Target, a STAS domain-containing protein from Nocardiaceae: MTVTPHNLDDEGTTRSKAMAESTVAVAATGAIFTSVSAGTDAVLVRVHGDIDMRSAPILRDYICGRVSVGVRLVLDLTNVGFFGIAGLTVFTALDETVESAGTTWCLVEGHAVHRLLEATSVVPSVRRFTTVDSAL

Starting binder, a nanobody: QVQLQESGGGLVQAGGSLRLSCAASGSLSGLWFMGWYRQAPGKQRELVAAIDSDGGTLYANSVKGRFTISRDNAANTVYLQMNSLKPEDTAVYYCNVVLMVSPDRDEKYWGQGTQVTVSS

The target site includes a largely hydrophobic stretch from Phe82 to Thr92 and a helix running through His111, Arg115 and Thr120. Numbering is sequential along each chain. All structures and changes in binding here are computed, not measured. Each design is compared with the reference, the best binder so far.

## Design 1

Q: In what direction, if any, would Ser102→Thr + Lys108→Arg move binding?

A: Downward, by prediction, so both are dropped. In CDR3, Thr102 keeps serine's backbone hydrogen bond to target Arg115. Arg108 still bonds to target Ala119 but loses lysine's packing there and its bond to the target Glu118 backbone. That may be the cost, though neither edit is tested alone.

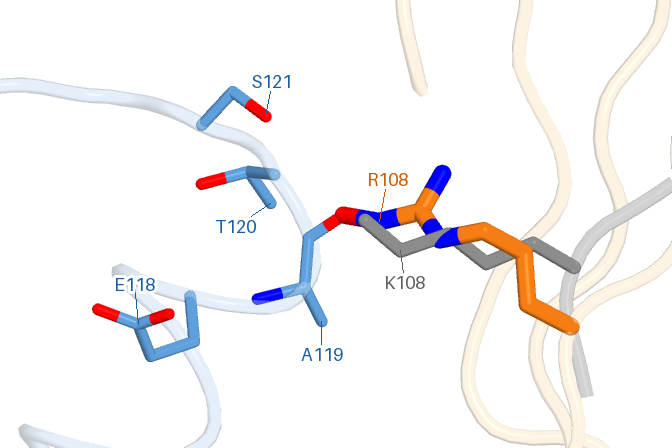
Lys108→Arg beside target Glu118, Ala119, Thr120 and Ser121, with the old side chain gray, the new one orange and the target blue. Throughout, dashed lines are the polar contacts of just the one model drawn; the text counts only contacts that most of the models share.

## Design 2

Q: In which direction does Asp52→Tyr push binding?

A: Sharply downward in the prediction, and the reference stands. Binder Asp52, in CDR2, rests against target Ile85 and hydrogen-bonds to its backbone. The variant cannot be placed reliably, so a poor fit for the bulky ring is only an inference.

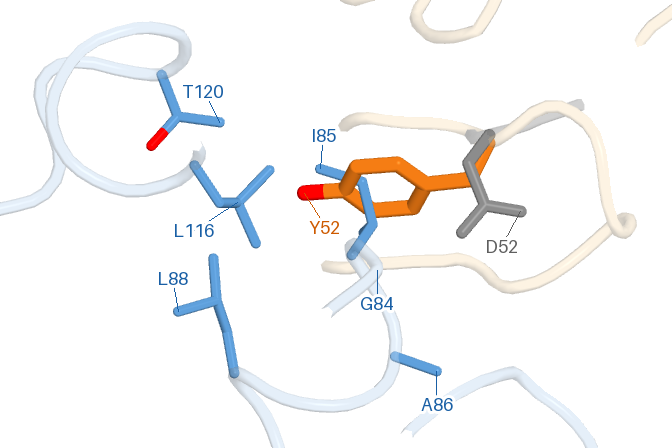
Asp52→Tyr laid onto the reference pose, among target Gly84, Ile85, Ala86 and Leu88.

## Design 3

Q: If we make Trp32→Arg, do we lose affinity?

A: No, we are predicted to gain it, and this becomes the reference. In CDR1, tryptophan lies against target Phe82, Arg115, Leu116 and Ala119; arginine keeps only Leu116. Binder Met100, Ser102 and Arg105 let go of target Arg115, while binder Asp104 gains a hydrogen bond to target His111. The rearranged CDR3 may help, but the contacts do not clearly explain the gain.

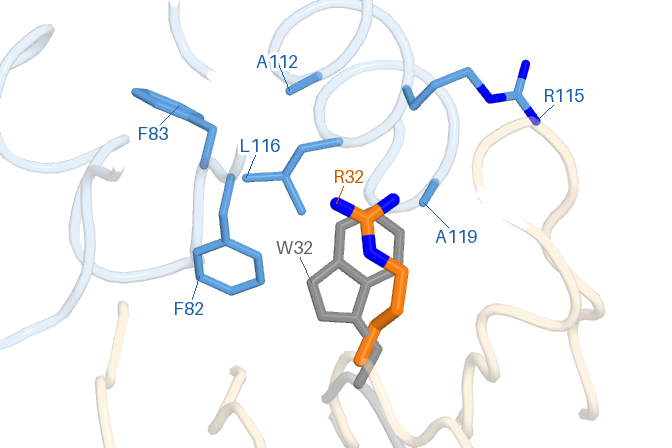
Trp32→Arg with target Phe82, Arg115, Leu116 and Ala119.

## Design 4

Q: If the binder carried Asp54→Ser, would its binding get stronger?

A: No, predicted binding stays about the same, so Asp54 remains. This CDR2 residue touches target Met53 and sits near the target's own Asp52. Serine removes the pairing of negative charges but only grazes Met53, so the effects may cancel.

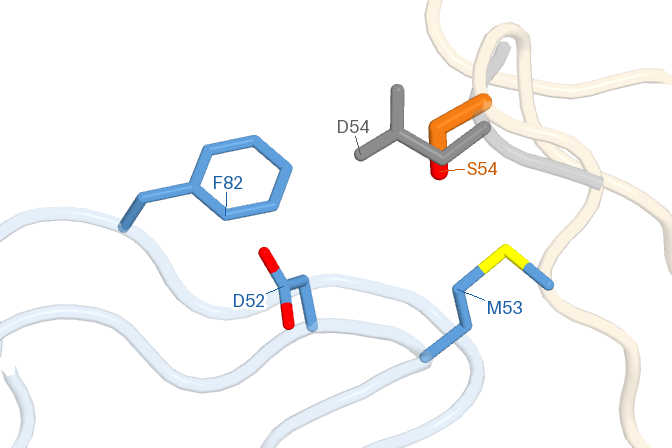
Asp54→Ser near target Asp52, Met53 and Phe82.

## Design 5

Q: Claim: the Thr57→Leu + Asp104→Asn variant binds better than the reference. Agree or disagree?

A: Agree, it is predicted to bind better, and both edits carry forward. In CDR2, Leu57 brushes target Ala86 as well as threonine's neighbors Ile85 and Thr89, and binder Leu58 gains contact with target Ile85. Asn104 keeps the hydrogen bond to target His111 without a charge. Closer hydrophobic packing is plausible, but neither edit can take sole credit.

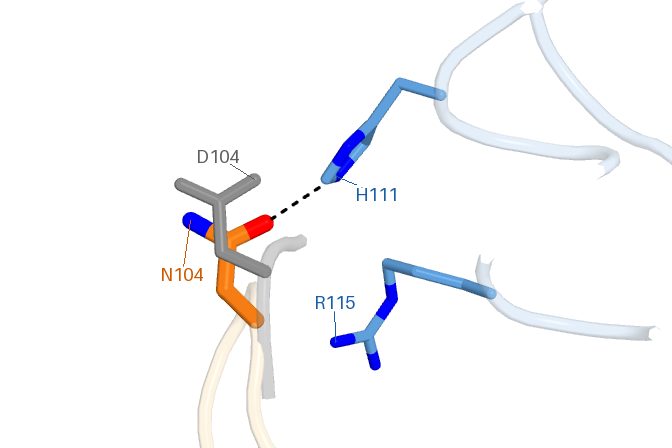
Asp104→Asn with target His111 and Arg115.

## Design 6

Q: Thinking about Asp52→Asn + Gly55→Tyr for the binder. Worth it?

A: Probably not; binding is predicted to fall steeply, and the pair is discarded. In CDR2, Asp52 holds target Ile85, while Gly55 hardly reaches target Met53. Asparagine may be a poorer partner for the Ile85 backbone, but no dependable pose emerges, and this design cannot separate the edits.

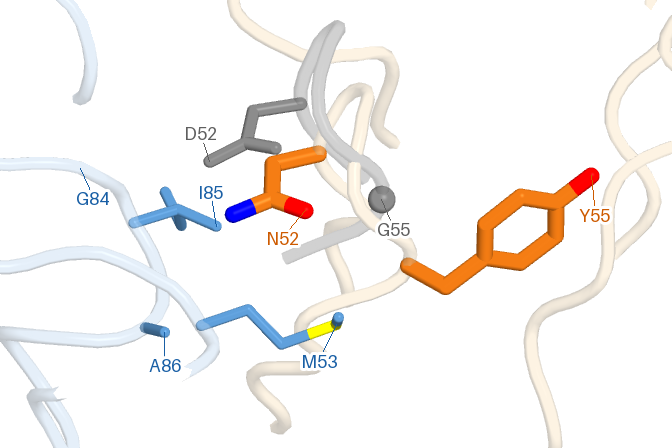
Asp52→Asn + Gly55→Tyr with target Met53, Gly84, Ile85 and Ala86.

## Design 7

Q: In what direction, if any, would Arg32→Phe move binding?

A: Far downward, as modelled, so Arg32 stays. In the current reference it sits near target Arg115, another positive charge. Phenylalanine removes that pairing and nestles against target Phe82 and Leu116, while binder Met100 and Ser102 regain target Arg115. These favorable-looking contacts leave the loss unexplained.

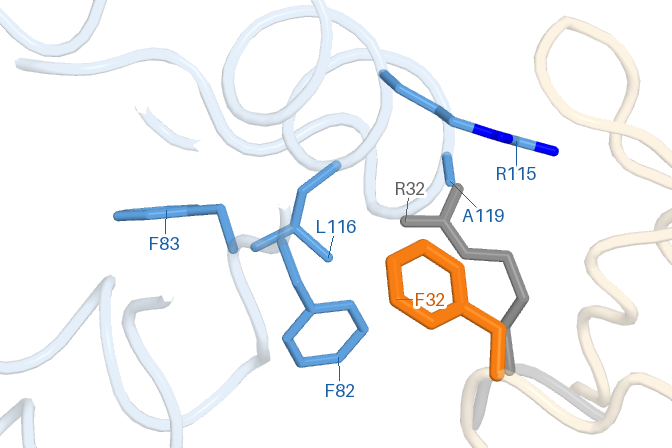
Arg32→Phe among target Phe82, Arg115 and Leu116.

## Design 8

Q: In which direction does Asp54→Glu push binding?

A: Nowhere; predicted binding stays put, as does the reference. Asp54 now only skims target Met53 and Phe82. The longer glutamate brings its charge near target Asp52, and target Ile85 loses its packing with binder Ala50 and its hydrogen bond with binder Asp52, at no evident cost.

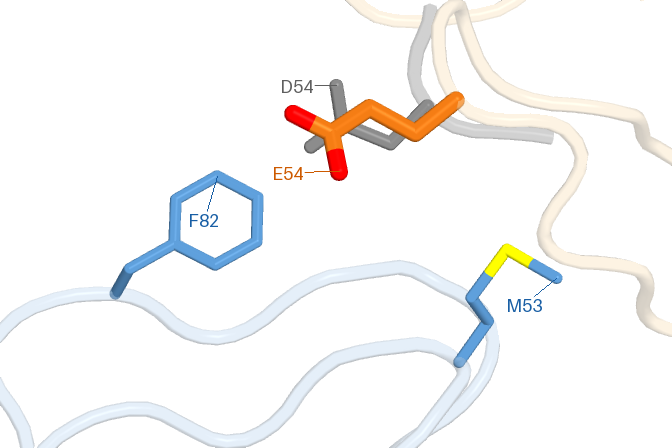
Asp54→Glu beside target Met53 and Phe82.

## Design 9

Q: If we make Arg32→Trp, do we lose affinity?

A: Yes, computed affinity falls greatly, and arginine is retained. Tryptophan trades the like-charge pairing for packing against target Arg115, Leu116 and Ala119, and binder Met100, Ser102 and Arg105 return to Arg115. Both aromatics tried here bring back similar CDR3 contacts, perhaps marking a less favorable loop arrangement.

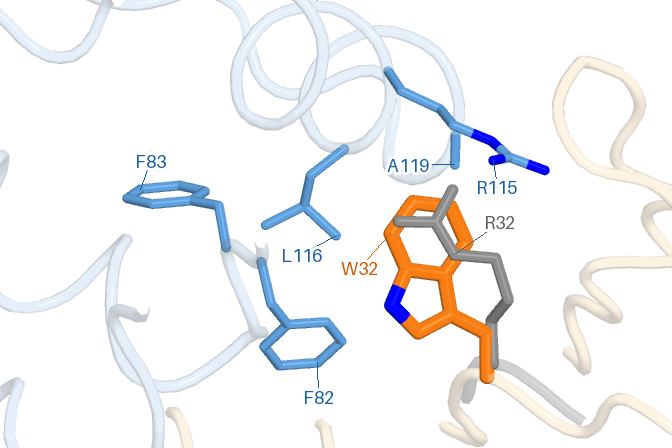
Arg32→Trp with target Phe82, Arg115, Leu116 and Ala119.

## Design 10

Q: If the binder carried Phe33→Ser + Gly55→Trp, would its binding get stronger?

A: No, it is expected to weaken severely, so neither is kept. Phe33, in CDR1, bridges target Ile85, Ala119 and Thr120, whereas Gly55 merely grazes target Met53. Small, polar serine probably leaves a hydrophobic gap, but the variant's placement is uncertain and tryptophan may share the blame.

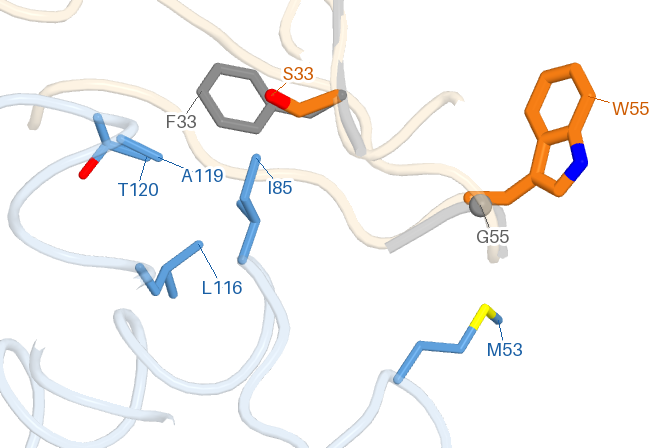
Phe33→Ser + Gly55→Trp with target Met53, Ile85, Ala119 and Thr120.

## Design 11

Q: Claim: the Leu58→Phe variant binds better than the reference. Agree or disagree?

A: Agree, modelled binding improves, making this the reference. In CDR2, leucine covers target Ile85, Leu88 and Thr89; phenylalanine covers Leu88, Thr89 and Thr92, further along the helix. The binder's framework also gains packing, Tyr37 against target Thr120 and Leu47 against target Val122. The broader ring plausibly seats the binder better.

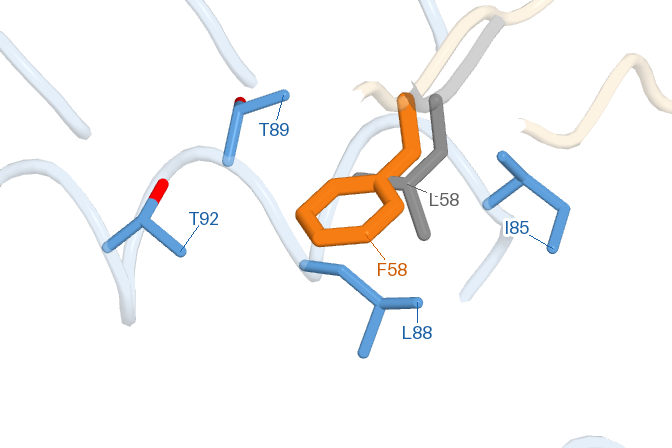
Leu58→Phe with target Ile85, Leu88, Thr89 and Thr92.

## Design 12

Q: Thinking about Asp106→Leu for the binder. Worth it?

A: Not for binding; no change is expected, so Asp106 stays. Its salt bridge from CDR3 to target Arg115 gives way to leucine packing against target Ala119. Binder Asn104 loses target His111, while binder Arg32 leaves Arg115 and bonds to the target Phe83 backbone, possibly compensating.

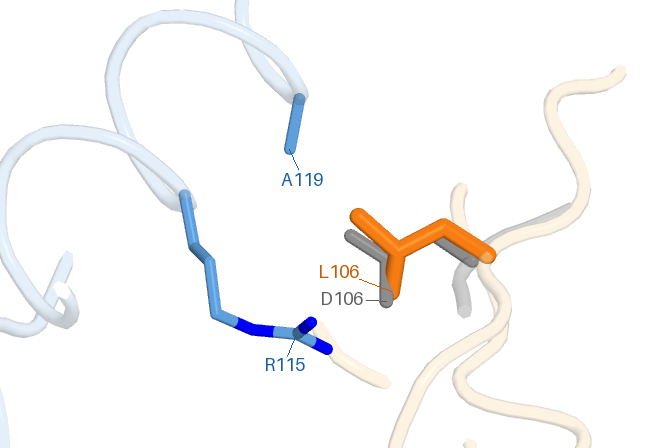
Asp106→Leu beside target Arg115 and Ala119.

## Design 13

Q: In what direction, if any, would Asp54→Ile move binding?

A: No direction; the prediction is level and the edit is set aside. Isoleucine turns aspartate's glancing contact with target Phe82 into hydrophobic packing, perhaps too peripheral to matter.

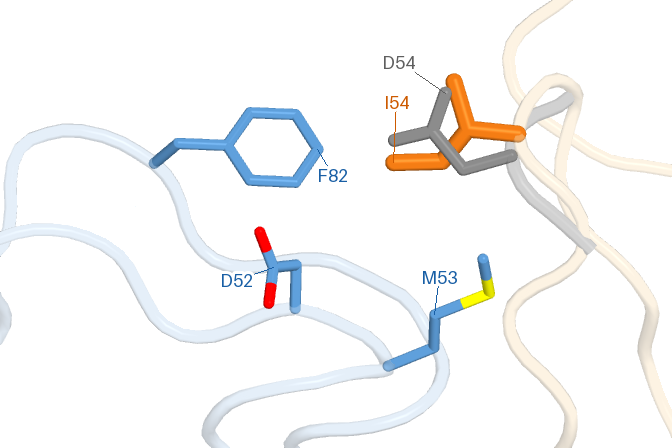
Asp54→Ile near target Asp52, Met53 and Phe82.

## Design 14

Q: In which direction does Asp54→Tyr push binding?

A: Nowhere, by prediction, and the reference holds. Tyrosine also leans on target Phe82, which aspartate scarcely reaches. Small, acidic, aliphatic and aromatic replacements all fare alike, suggesting a tolerant edge position.

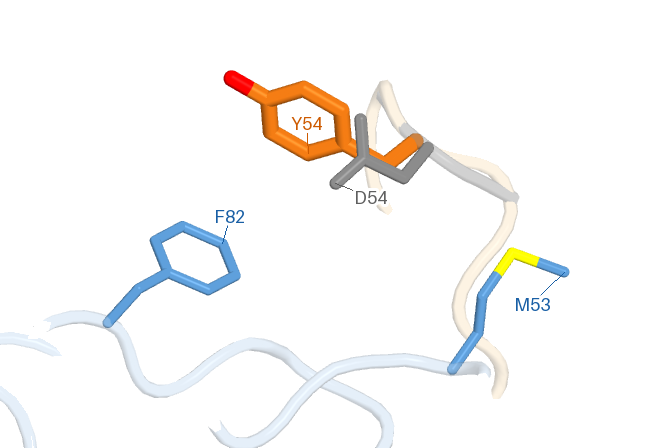
Asp54→Tyr with target Met53 and Phe82.

## Design 15

Q: If we make Leu57→Phe + Asn104→Glu, do we lose affinity?

A: No, predicted affinity is kept, but without a gain neither is adopted. Phe57, like leucine, only brushes target Ile85, Ala86 and Thr89. Glu104 keeps the bond to target His111 and adds a backbone hydrogen bond to target Arg115, while binder Asp52 loses its bond to target Ile85, possibly an even trade.

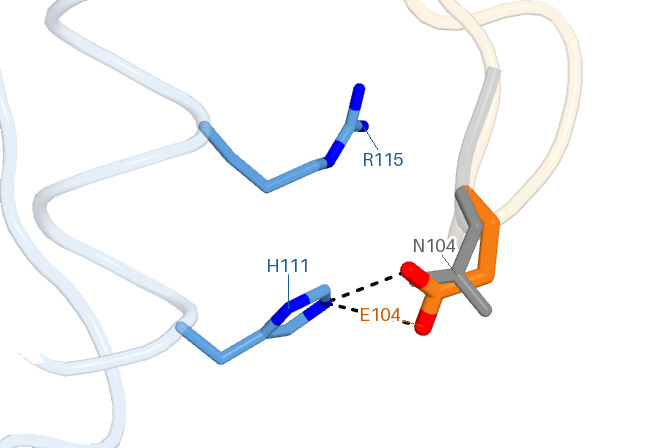
Asn104→Glu beside target His111 and Arg115.

## Design 16

Q: If the binder carried Gly55→Tyr, would its binding get stronger?

A: No, computed binding stays about the same, and glycine remains. Either residue makes only faint contact with target Met53. Since tyrosine alone is tolerated, Asp52→Asn becomes the likelier cause of the drop in Design 6, although the reference has since changed at position 58.

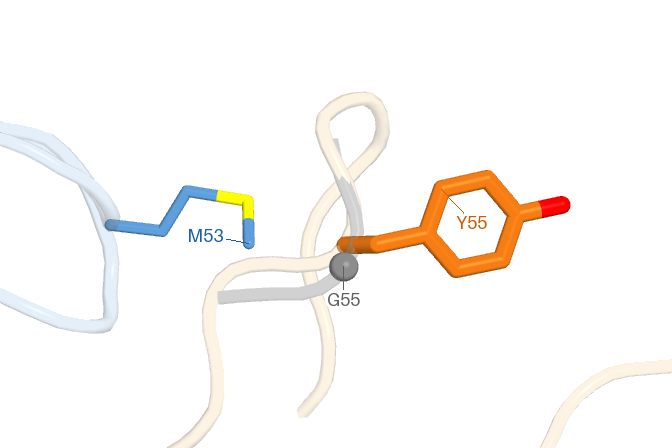
Gly55→Tyr next to target Met53.

## Design 17

Q: Claim: the Asp106→Thr variant binds better than the reference. Agree or disagree?

A: Disagree; it is predicted to be about equal and is not kept. Threonine gives up the salt bridge to target Arg115 and finds no lasting partner, and binder Asn104 loses target His111. As with leucine, binder Arg32 may compensate, leaving Arg115 for the target Phe83 backbone and, here, Phe82.

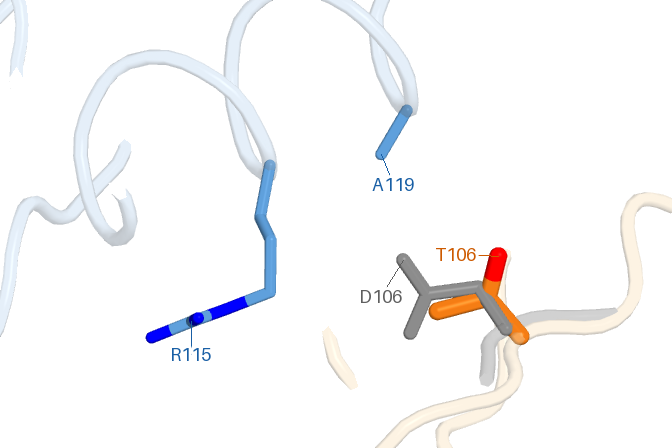
Asp106→Thr with target Arg115 and Ala119.

## What this target wants

The best design overall is Design 11: QVQLQESGGGLVQAGGSLRLSCAASGSLSGLRFMGWYRQAPGKQRELVAAIDSDGGLFYANSVKGRFTISRDNAANTVYLQMNSLKPEDTAVYYCNVVLMVSPNRDEKYWGQGTQVTVSS

It carries Trp32→Arg + Thr57→Leu + Leu58→Phe + Asp104→Asn and is predicted to bind far better than the start, with a confidently modelled interface.

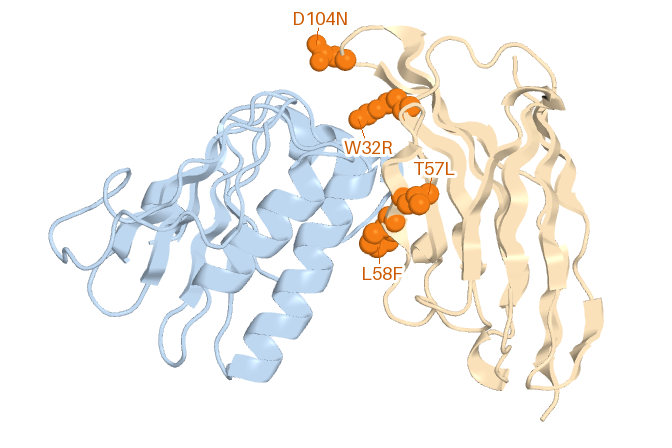
The final complex, with the target pale blue, the binder pale orange and side chains that differ from the start as orange spheres.

The predictions favor a hydrophobic center, with binder Phe33 and Ala50 against target Ile85, Phe58 along target Leu88, Thr89 and Thr92, and Tyr37 and Leu47 on target Thr120 and Val122. Polar links surround it: binder Asn61 and Lys64 to target Glu96, Asn104 to target His111, and Lys108 to the target Glu118 backbone. Leu57 and Asn104 are supported only as a pair.

They also favor arginine at binder position 32, despite the nearby positive charge, and aspartate at 52, although its hydrogen bond can lapse without penalty. They argue against aromatics at either position and, less certainly, against asparagine at 52 or shrinking Phe33. Binder positions 54 and 106 accept varied side chains, and 55 accepts tyrosine, all without predicted gain.